Nanobody edits against a YlxR family protein

The binder, a nanobody, covered a helix near the C-terminal end of a YlxR family protein from Chloroflexota, along with the loop that follows it. This surface begins with acidic side chains, continues through small residues flanked by arginines, and ends at a threonine, an alanine and a proline. Every structure and outcome described here was computed, and none was measured.

Target sequence: MRTSSRPAAGGRPRPQRTCVACRQEADQSSLVRIVRTAEGRVQVDERGKAAGRGAYLHPSAACWQRGVAGPLQGALRVTLEESDREALRAYAGRFTAPGADGHTDGDIEASV

Starting binder sequence: EVQLVESGGGLVQAGGSLRLSCVASGITISNNLVAWYRQPPGNERDWVATIYKKATASADSVKGRFTVSRDNAKNTLYLQMNSLEPEDTATYYCWDDKNRIWGQGTLVTVSS

Predicted starting complex, target first:
Amino acid sequence: MRTSSRPAAGGRPRPQRTCVACRQEADQSSLVRIVRTAEGRVQVDERGKAAGRGAYLHPSAACWQRGVAGPLQGALRVTLEESDREALRAYAGRFTAPGADGHTDGDIEASV
Amino acid sequence: EVQLVESGGGLVQAGGSLRLSCVASGITISNNLVAWYRQPPGNERDWVATIYKKATASADSVKGRFTVSRDNAKNTLYLQMNSLEPEDTATYYCWDDKNRIWGQGTLVTVSS
Repeated sequence: MRTSSRPAAGGRPRPQRTCVACRQEADQSSLVRIVRTAEGRVQVDERGKAAGRGAYLHPSAACWQRGVAGPLQGALRVTLEESDREALRAYAGRFTAPGADGHTDGDIEASV
Repeated sequence: EVQLVESGGGLVQAGGSLRLSCVASGITISNNLVAWYRQPPGNERDWVATIYKKATASADSVKGRFTVSRDNAKNTLYLQMNSLEPEDTATYYCWDDKNRIWGQGTLVTVSS
């Protein structure tokens, strides 16, 4: 009996990637790619087409803060300079916008 | 008491410019992650631009037209808006991430 040969249900599988901060797998389309470019810069790759080593983070303040603090450096094989960390934090400002009542994703003080 | 107060909104013709201010009182915002958001009539609040320390980021729809800046001595966040378009019509809000507070908003109306 060959159970391992049974195809997955449905059509083509969605590409999966792992958030380097929380280590959870997700659809690539639901994650933000950060890349080290050919020029040696670290930047957000919004189109997903930039050449270079990439890493993925959830579009959330918590994953962004954790990722920038350590895992992102390892995944990109780069030392993040202070200016890189500042730019990534400024970009992540888009993820910290709560509704009118001031709450954010998770609503936890340790989540950024 | 802690508050953010936006000003500088008004009626302007398409192609015009405005400079918005957000003055903080009761807190210091000089190194905080602070941002501008806007809420078009009948729509959700959208991110516009963020400044964190020296780094800035802005939404693609305003990139090249809007510039966020900060005057630490005056405890004030600015948004310079150039080449205004009718779709820029919205109430503009200031957000301080550290203290998790919104300002009251300033209305910008861009007429054709």

Residues are numbered sequentially along each chain, with no antibody numbering scheme. In the starting model, the binder's CDR2 lay along the helix: K53 formed a salt bridge with target E82, Y52 lay against target E86, R89 and A90, and T50 met target A90 and G93. In the binder's framework, W47 rested on target R94, and Y37 hydrogen-bonded to the backbone of target G93 and A97. The binder's CDR3 placed D97 against target T96 and W95 against target P98.

All edits were to the binder. Each variant was made from, and compared with, the best design so far, called the reference.

1. Y52→E in CDR2, with D97→G and R100→G in CDR3, was predicted to weaken binding greatly. The variant could not be placed reliably on the target. Glutamate replaced a ring that had covered target E86, R89 and A90, and may have been repelled by E86, while glycine removed the side chain touching target T96. No edit could be blamed individually.

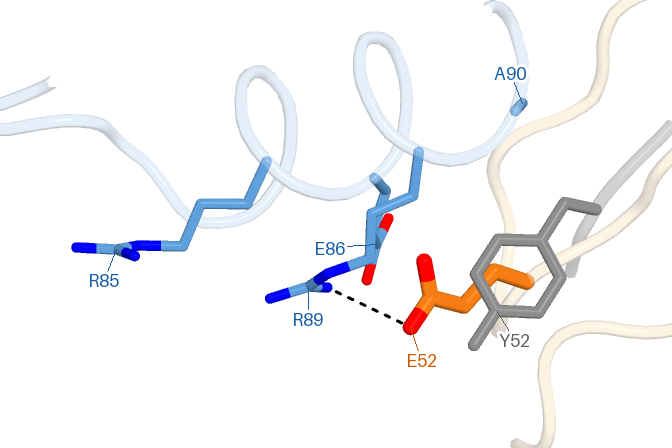
Y52→E near target E86, R89 and A90, with the old side chain in gray, the new one in orange and target residues in blue. Each close-up shows one of several predicted models, with close polar atoms joined by dashes; some don't hold up in repeat predictions, and the text doesn't count them.

2. R100→A in CDR3 was predicted to be harmless, though no improvement. The arginine had only grazed target D107, and alanine made no lasting contact, while binder W95 picked up packing on target A97. The long side chain apparently contributed little in this pose. The starting design remained the reference.

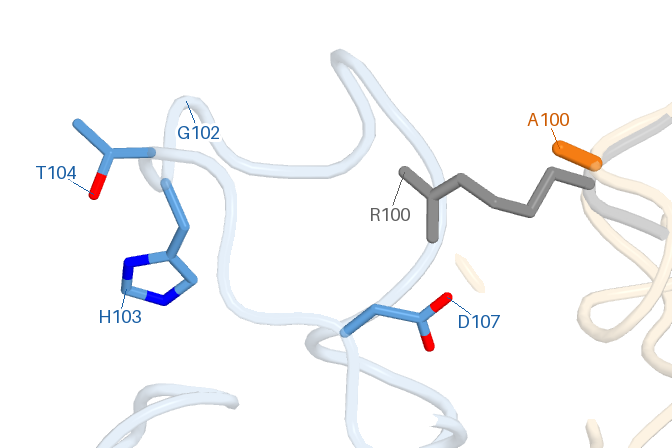
R100→A with target H103, T104 and D107.

3. With Y52→K, K53→S and A55→S, all in CDR2, the design was expected to be a far weaker binder. No dependable pose emerged. All three original residues had touched target E86, and serine could not reproduce the salt bridge from K53 to target E82. Losing ring and bridge together probably loosened the hold on this end of the helix.

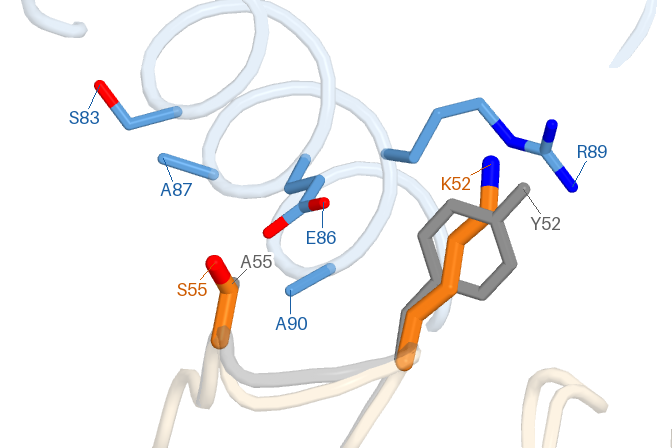
Y52→K and A55→S, laid onto the earlier pose, beside target E86, A87, R89 and A90.

4. Y52→R alone was predicted to bind more weakly. Arginine formed a salt bridge with target E86 but sat close to the like charge of target R89 and gave up tyrosine's contact with A90. The pose shifted, adding contacts with target Y91 and R94 while binder K53 lost its hold on E82 and E86. A neutral ring seems better suited to a site bordered by both charges.

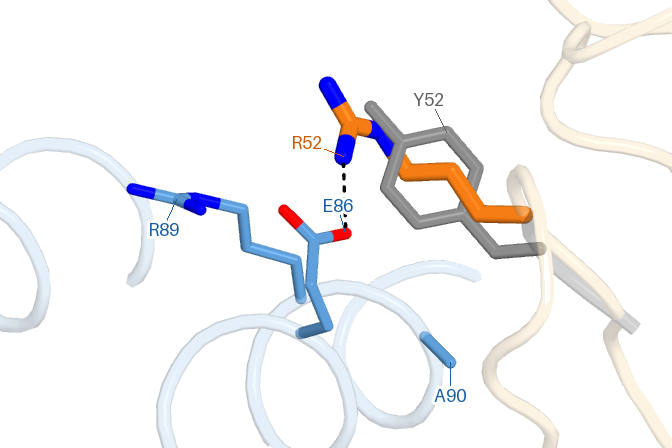
Y52→R among target E86, R89 and A90.

5. L33→Y in CDR1 was predicted to be very harmful. Leucine had only brushed target R89, G93 and T96, yet with tyrosine there was no reliable pose. A lightly touching residue may still have little room to grow, particularly where it faces a glycine and the helix backbone is close.

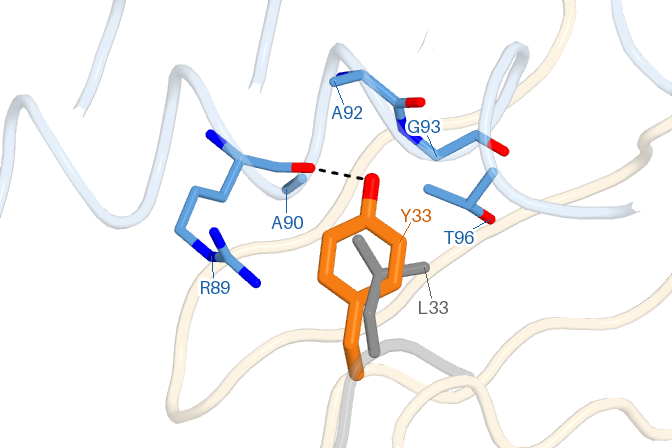
L33→Y facing target R89, G93 and T96.

6. K54→R in CDR2, with D97→A and R100→G in CDR3, was predicted to strengthen binding. Lysine had scarcely reached target E86, whereas arginine formed a salt bridge with it. Alanine kept the contact with target T96 without carrying a charge, and glycine made no lasting contact. In a shifted pose, binder Y37 gained a hydrogen bond to the backbone of target R94 and packing on target A100, and binder A55 met target A87. The new bridge was a plausible contributor, but the edits were not separated. All three were carried forward in the new reference.

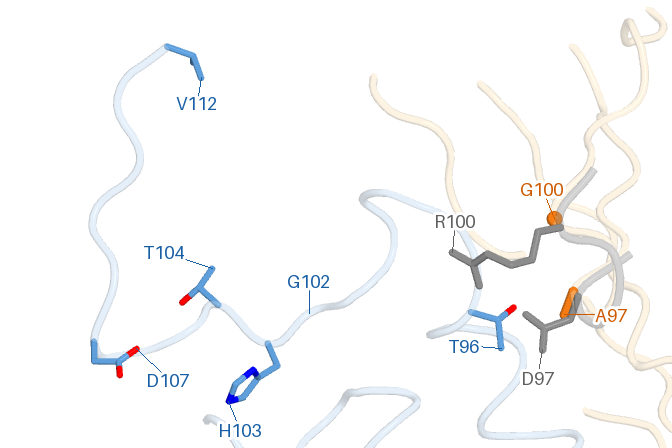
R100→G and D97→A with target T96, H103, D107 and V112.

7. T50→L in CDR2 was far inferior by the score. Threonine had fitted against target A90, and the leucine variant could not be positioned with confidence. The helix presents small residues here and approaches the binder closely, so the longer side chain probably did not fit.

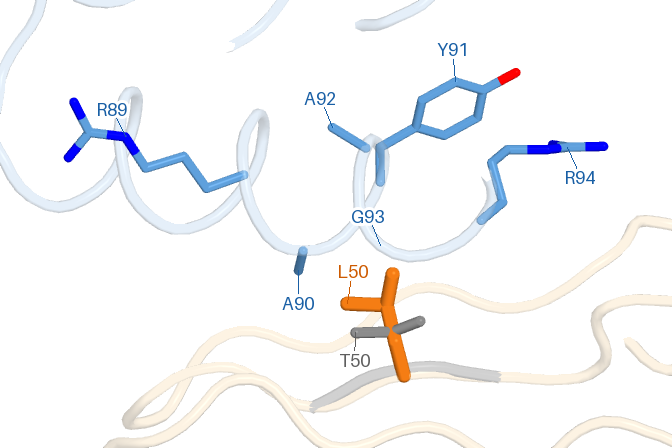
T50→L, laid onto the earlier pose, against target A90, G93 and R94.

8. W95→M in CDR3 was predicted to weaken binding. Tryptophan had hydrogen-bonded to target T96 and spread across T96, A97 and P98, while methionine barely reached T96. Binder Y37 also lost its contacts with target R94 and A100, and binder A57 left target Y91. Methionine has neither the broad face nor the ring NH of tryptophan, which likely explains the poorer hold where the helix ends.

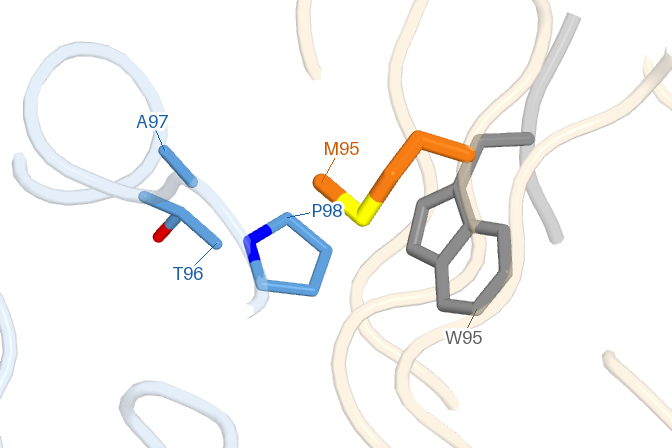
W95→M beside target T96, A97 and P98.

9. G100→R, restoring the original CDR3 residue, was superior by the score. Glycine had made no lasting contact, arginine only skimmed target T96 and P98, and binder Y37 lost its packing on target A100. These contacts do not explain the gain, although replacing glycine may have steadied the loop. This variant became the reference, keeping R54 and A97.

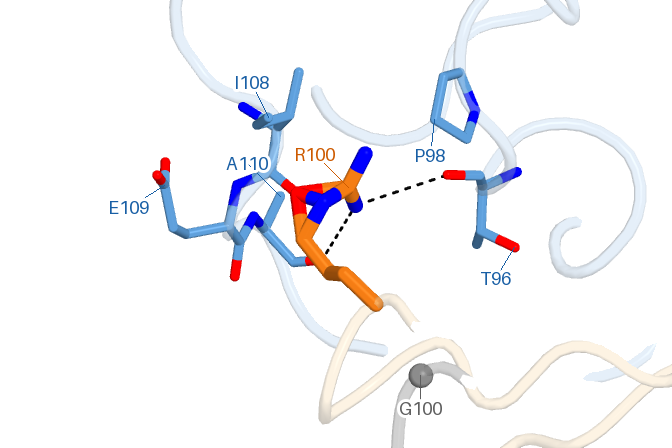
G100→R near target T96, P98 and E109.

10. The CDR2 edits T50→S, Y52→F and A55→L gave a design expected to be a weaker binder. Serine hydrogen-bonded to the backbone of target A90 but lost threonine's contact with G93. Phenylalanine kept tyrosine's three partners, and leucine reached target A87 as well as E86. Binder L33 and W47 gained contacts too, so added contact did not ensure a better prediction. The cause of the decline was unclear.

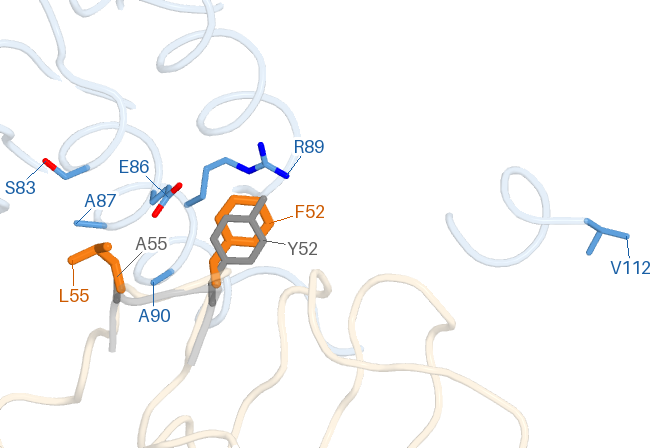
Y52→F and A55→L along target E86, A87, R89 and A90.

11. L33→F in CDR1, K53→S in CDR2 and W95→Y in CDR3 were together predicted to bind much more weakly. No trustworthy pose was found. The edits enlarged a leucine that now rested on target G93 and V112, removed the lysine paired with target E82, and shrank the ring covering target T96 to P98. Any of these could have contributed.

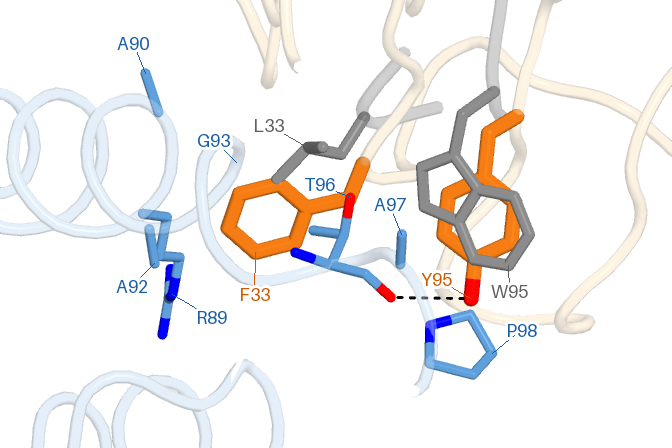
L33→F and W95→Y with target G93, T96, A97 and P98.

12. L33→Y, this time on the current reference, was predicted to weaken binding sharply. Tyrosine kept leucine's contacts with target G93 and V112 and added packing and a backbone hydrogen bond at target R89. Binder W47 and D60 also gained contacts, with target Y91 and E46 respectively. However, binder Y37 lost its hydrogen bond to G93, Y52 left E86, and K53 lost its bridge to E82. The larger ring apparently made its own contacts at the expense of more valuable ones.

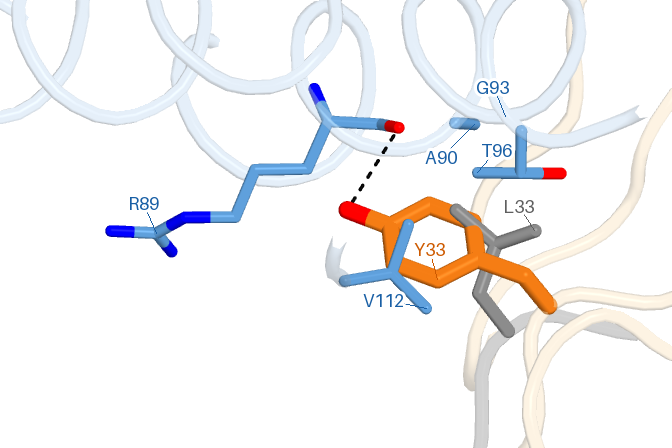
L33→Y among target R89, G93 and V112.

13. Y52→I and R54→F in CDR2, with R100→N in CDR3, were far inferior by the score. The variant had no convincing pose. Isoleucine lacked the flat ring that had lain on the helix, and phenylalanine could not form a salt bridge with target E86. These seem likelier causes than losing the faint contacts of R100, though variant 9 showed that this position could matter.

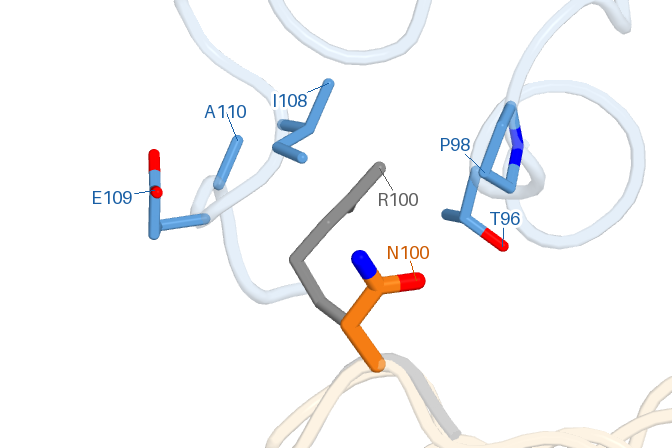
R100→N, laid onto the earlier pose, near target T96, P98 and E109.

14. K98→D in CDR3 was predicted to leave binding about the same. Neither lysine nor aspartate kept up any contact with the target, which probably explains why reversing the charge was tolerated. The edit was not carried forward.

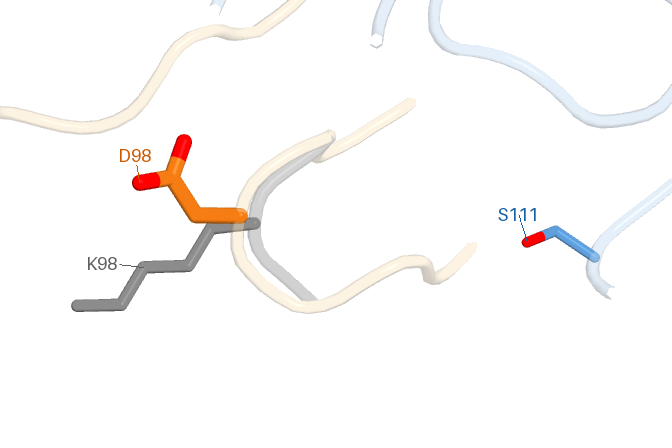
K98→D with target S111.

15. Y52→H in CDR2 was expected to make a much weaker binder. Tyrosine had covered target E86, R89 and A90, but histidine only grazed R89, and the pose moved. The smaller, more polar ring apparently could not span this patch, so aromatic character alone was not enough.

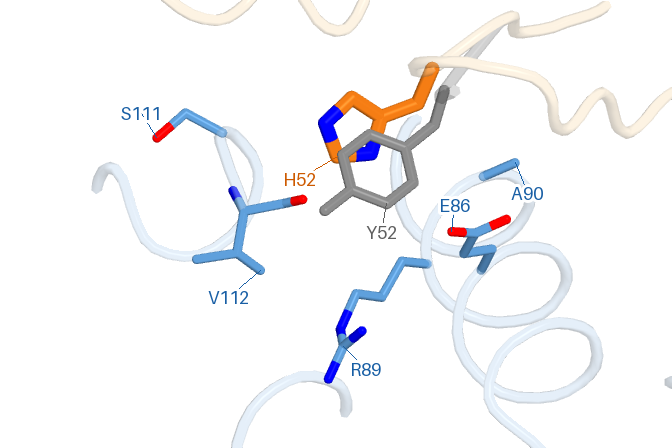
Y52→H near target E86, R89 and A90.

16. R54→E and S58→Y in CDR2, with A97→G in CDR3, were predicted to be very harmful. Glutamate gave up the salt bridge and hardly touched target E86, as expected of two acidic side chains. Glycine lost alanine's contact with target T96, and tyrosine added only a glancing touch on target R94 where serine had had none. Both losses were plausible causes.

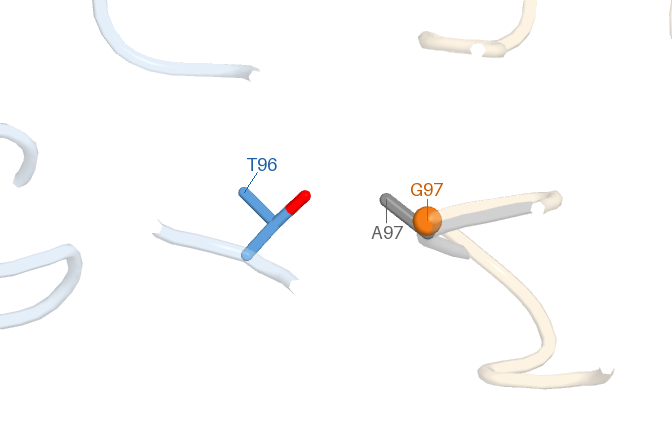
A97→G beside target T96.

17. With K53→L and T56→Q in CDR2 and W95→Y in CDR3, the design was predicted to bind far more weakly. Leucine still lay against target E86 but could not pair with E82, and glutamine, like threonine, just brushed target A90. Tyrosine retained only target A97 among tryptophan's partners, and binder Y37 lost its hydrogen bond to target R94. Weakening both ends of the interface probably accounted for the drop.

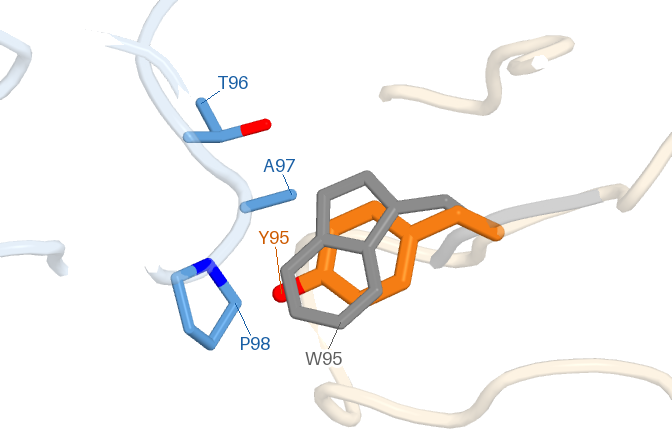
W95→Y beside target T96, A97 and P98.

The best design was variant 9, which differed from the start only by K54→R and D97→A. It was far superior to the start by the score, although its modelled interface was only moderately confident.

Best binder sequence: EVQLVESGGGLVQAGGSLRLSCVASGITISNNLVAWYRQPPGNERDWVATIYKRATASADSVKGRFTVSRDNAKNTLYLQMNSLEPEDTATYYCWDAKNRIWGQGTLVTVSS

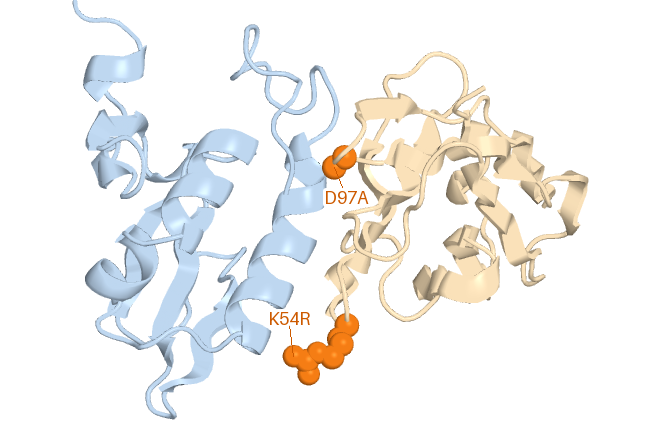
The final complex, with the target in pale blue, the binder in pale orange and the side chains that differ from the start as orange spheres.

Against this target, the predictions favored positive charges facing the acidic end of the helix, with binder K53 paired to target E82 and R54 to E86. Next to them they favored tyrosine at binder position 52, spanning target E86, R89 and A90. Arginine and histidine were poorer there, and phenylalanine was tried only alongside other edits. In the middle of the helix, near target A90 and G93, they favored the modest side chains of binder T50 and L33.

At the far end, the predictions favored binder W95 across target T96 to P98, with alanine at binder position 97 against T96, though that alanine was never tested alone. Arginine was preferred to glycine at binder position 100, while position 98 accepted either charge. Framework residues Y37, W47 and W102 also contacted the target but were never edited. The changes to avoid, by these predictions, were added bulk at positions 33 and 50, smaller replacements for Y52 or W95, and combinations that removed either salt bridge.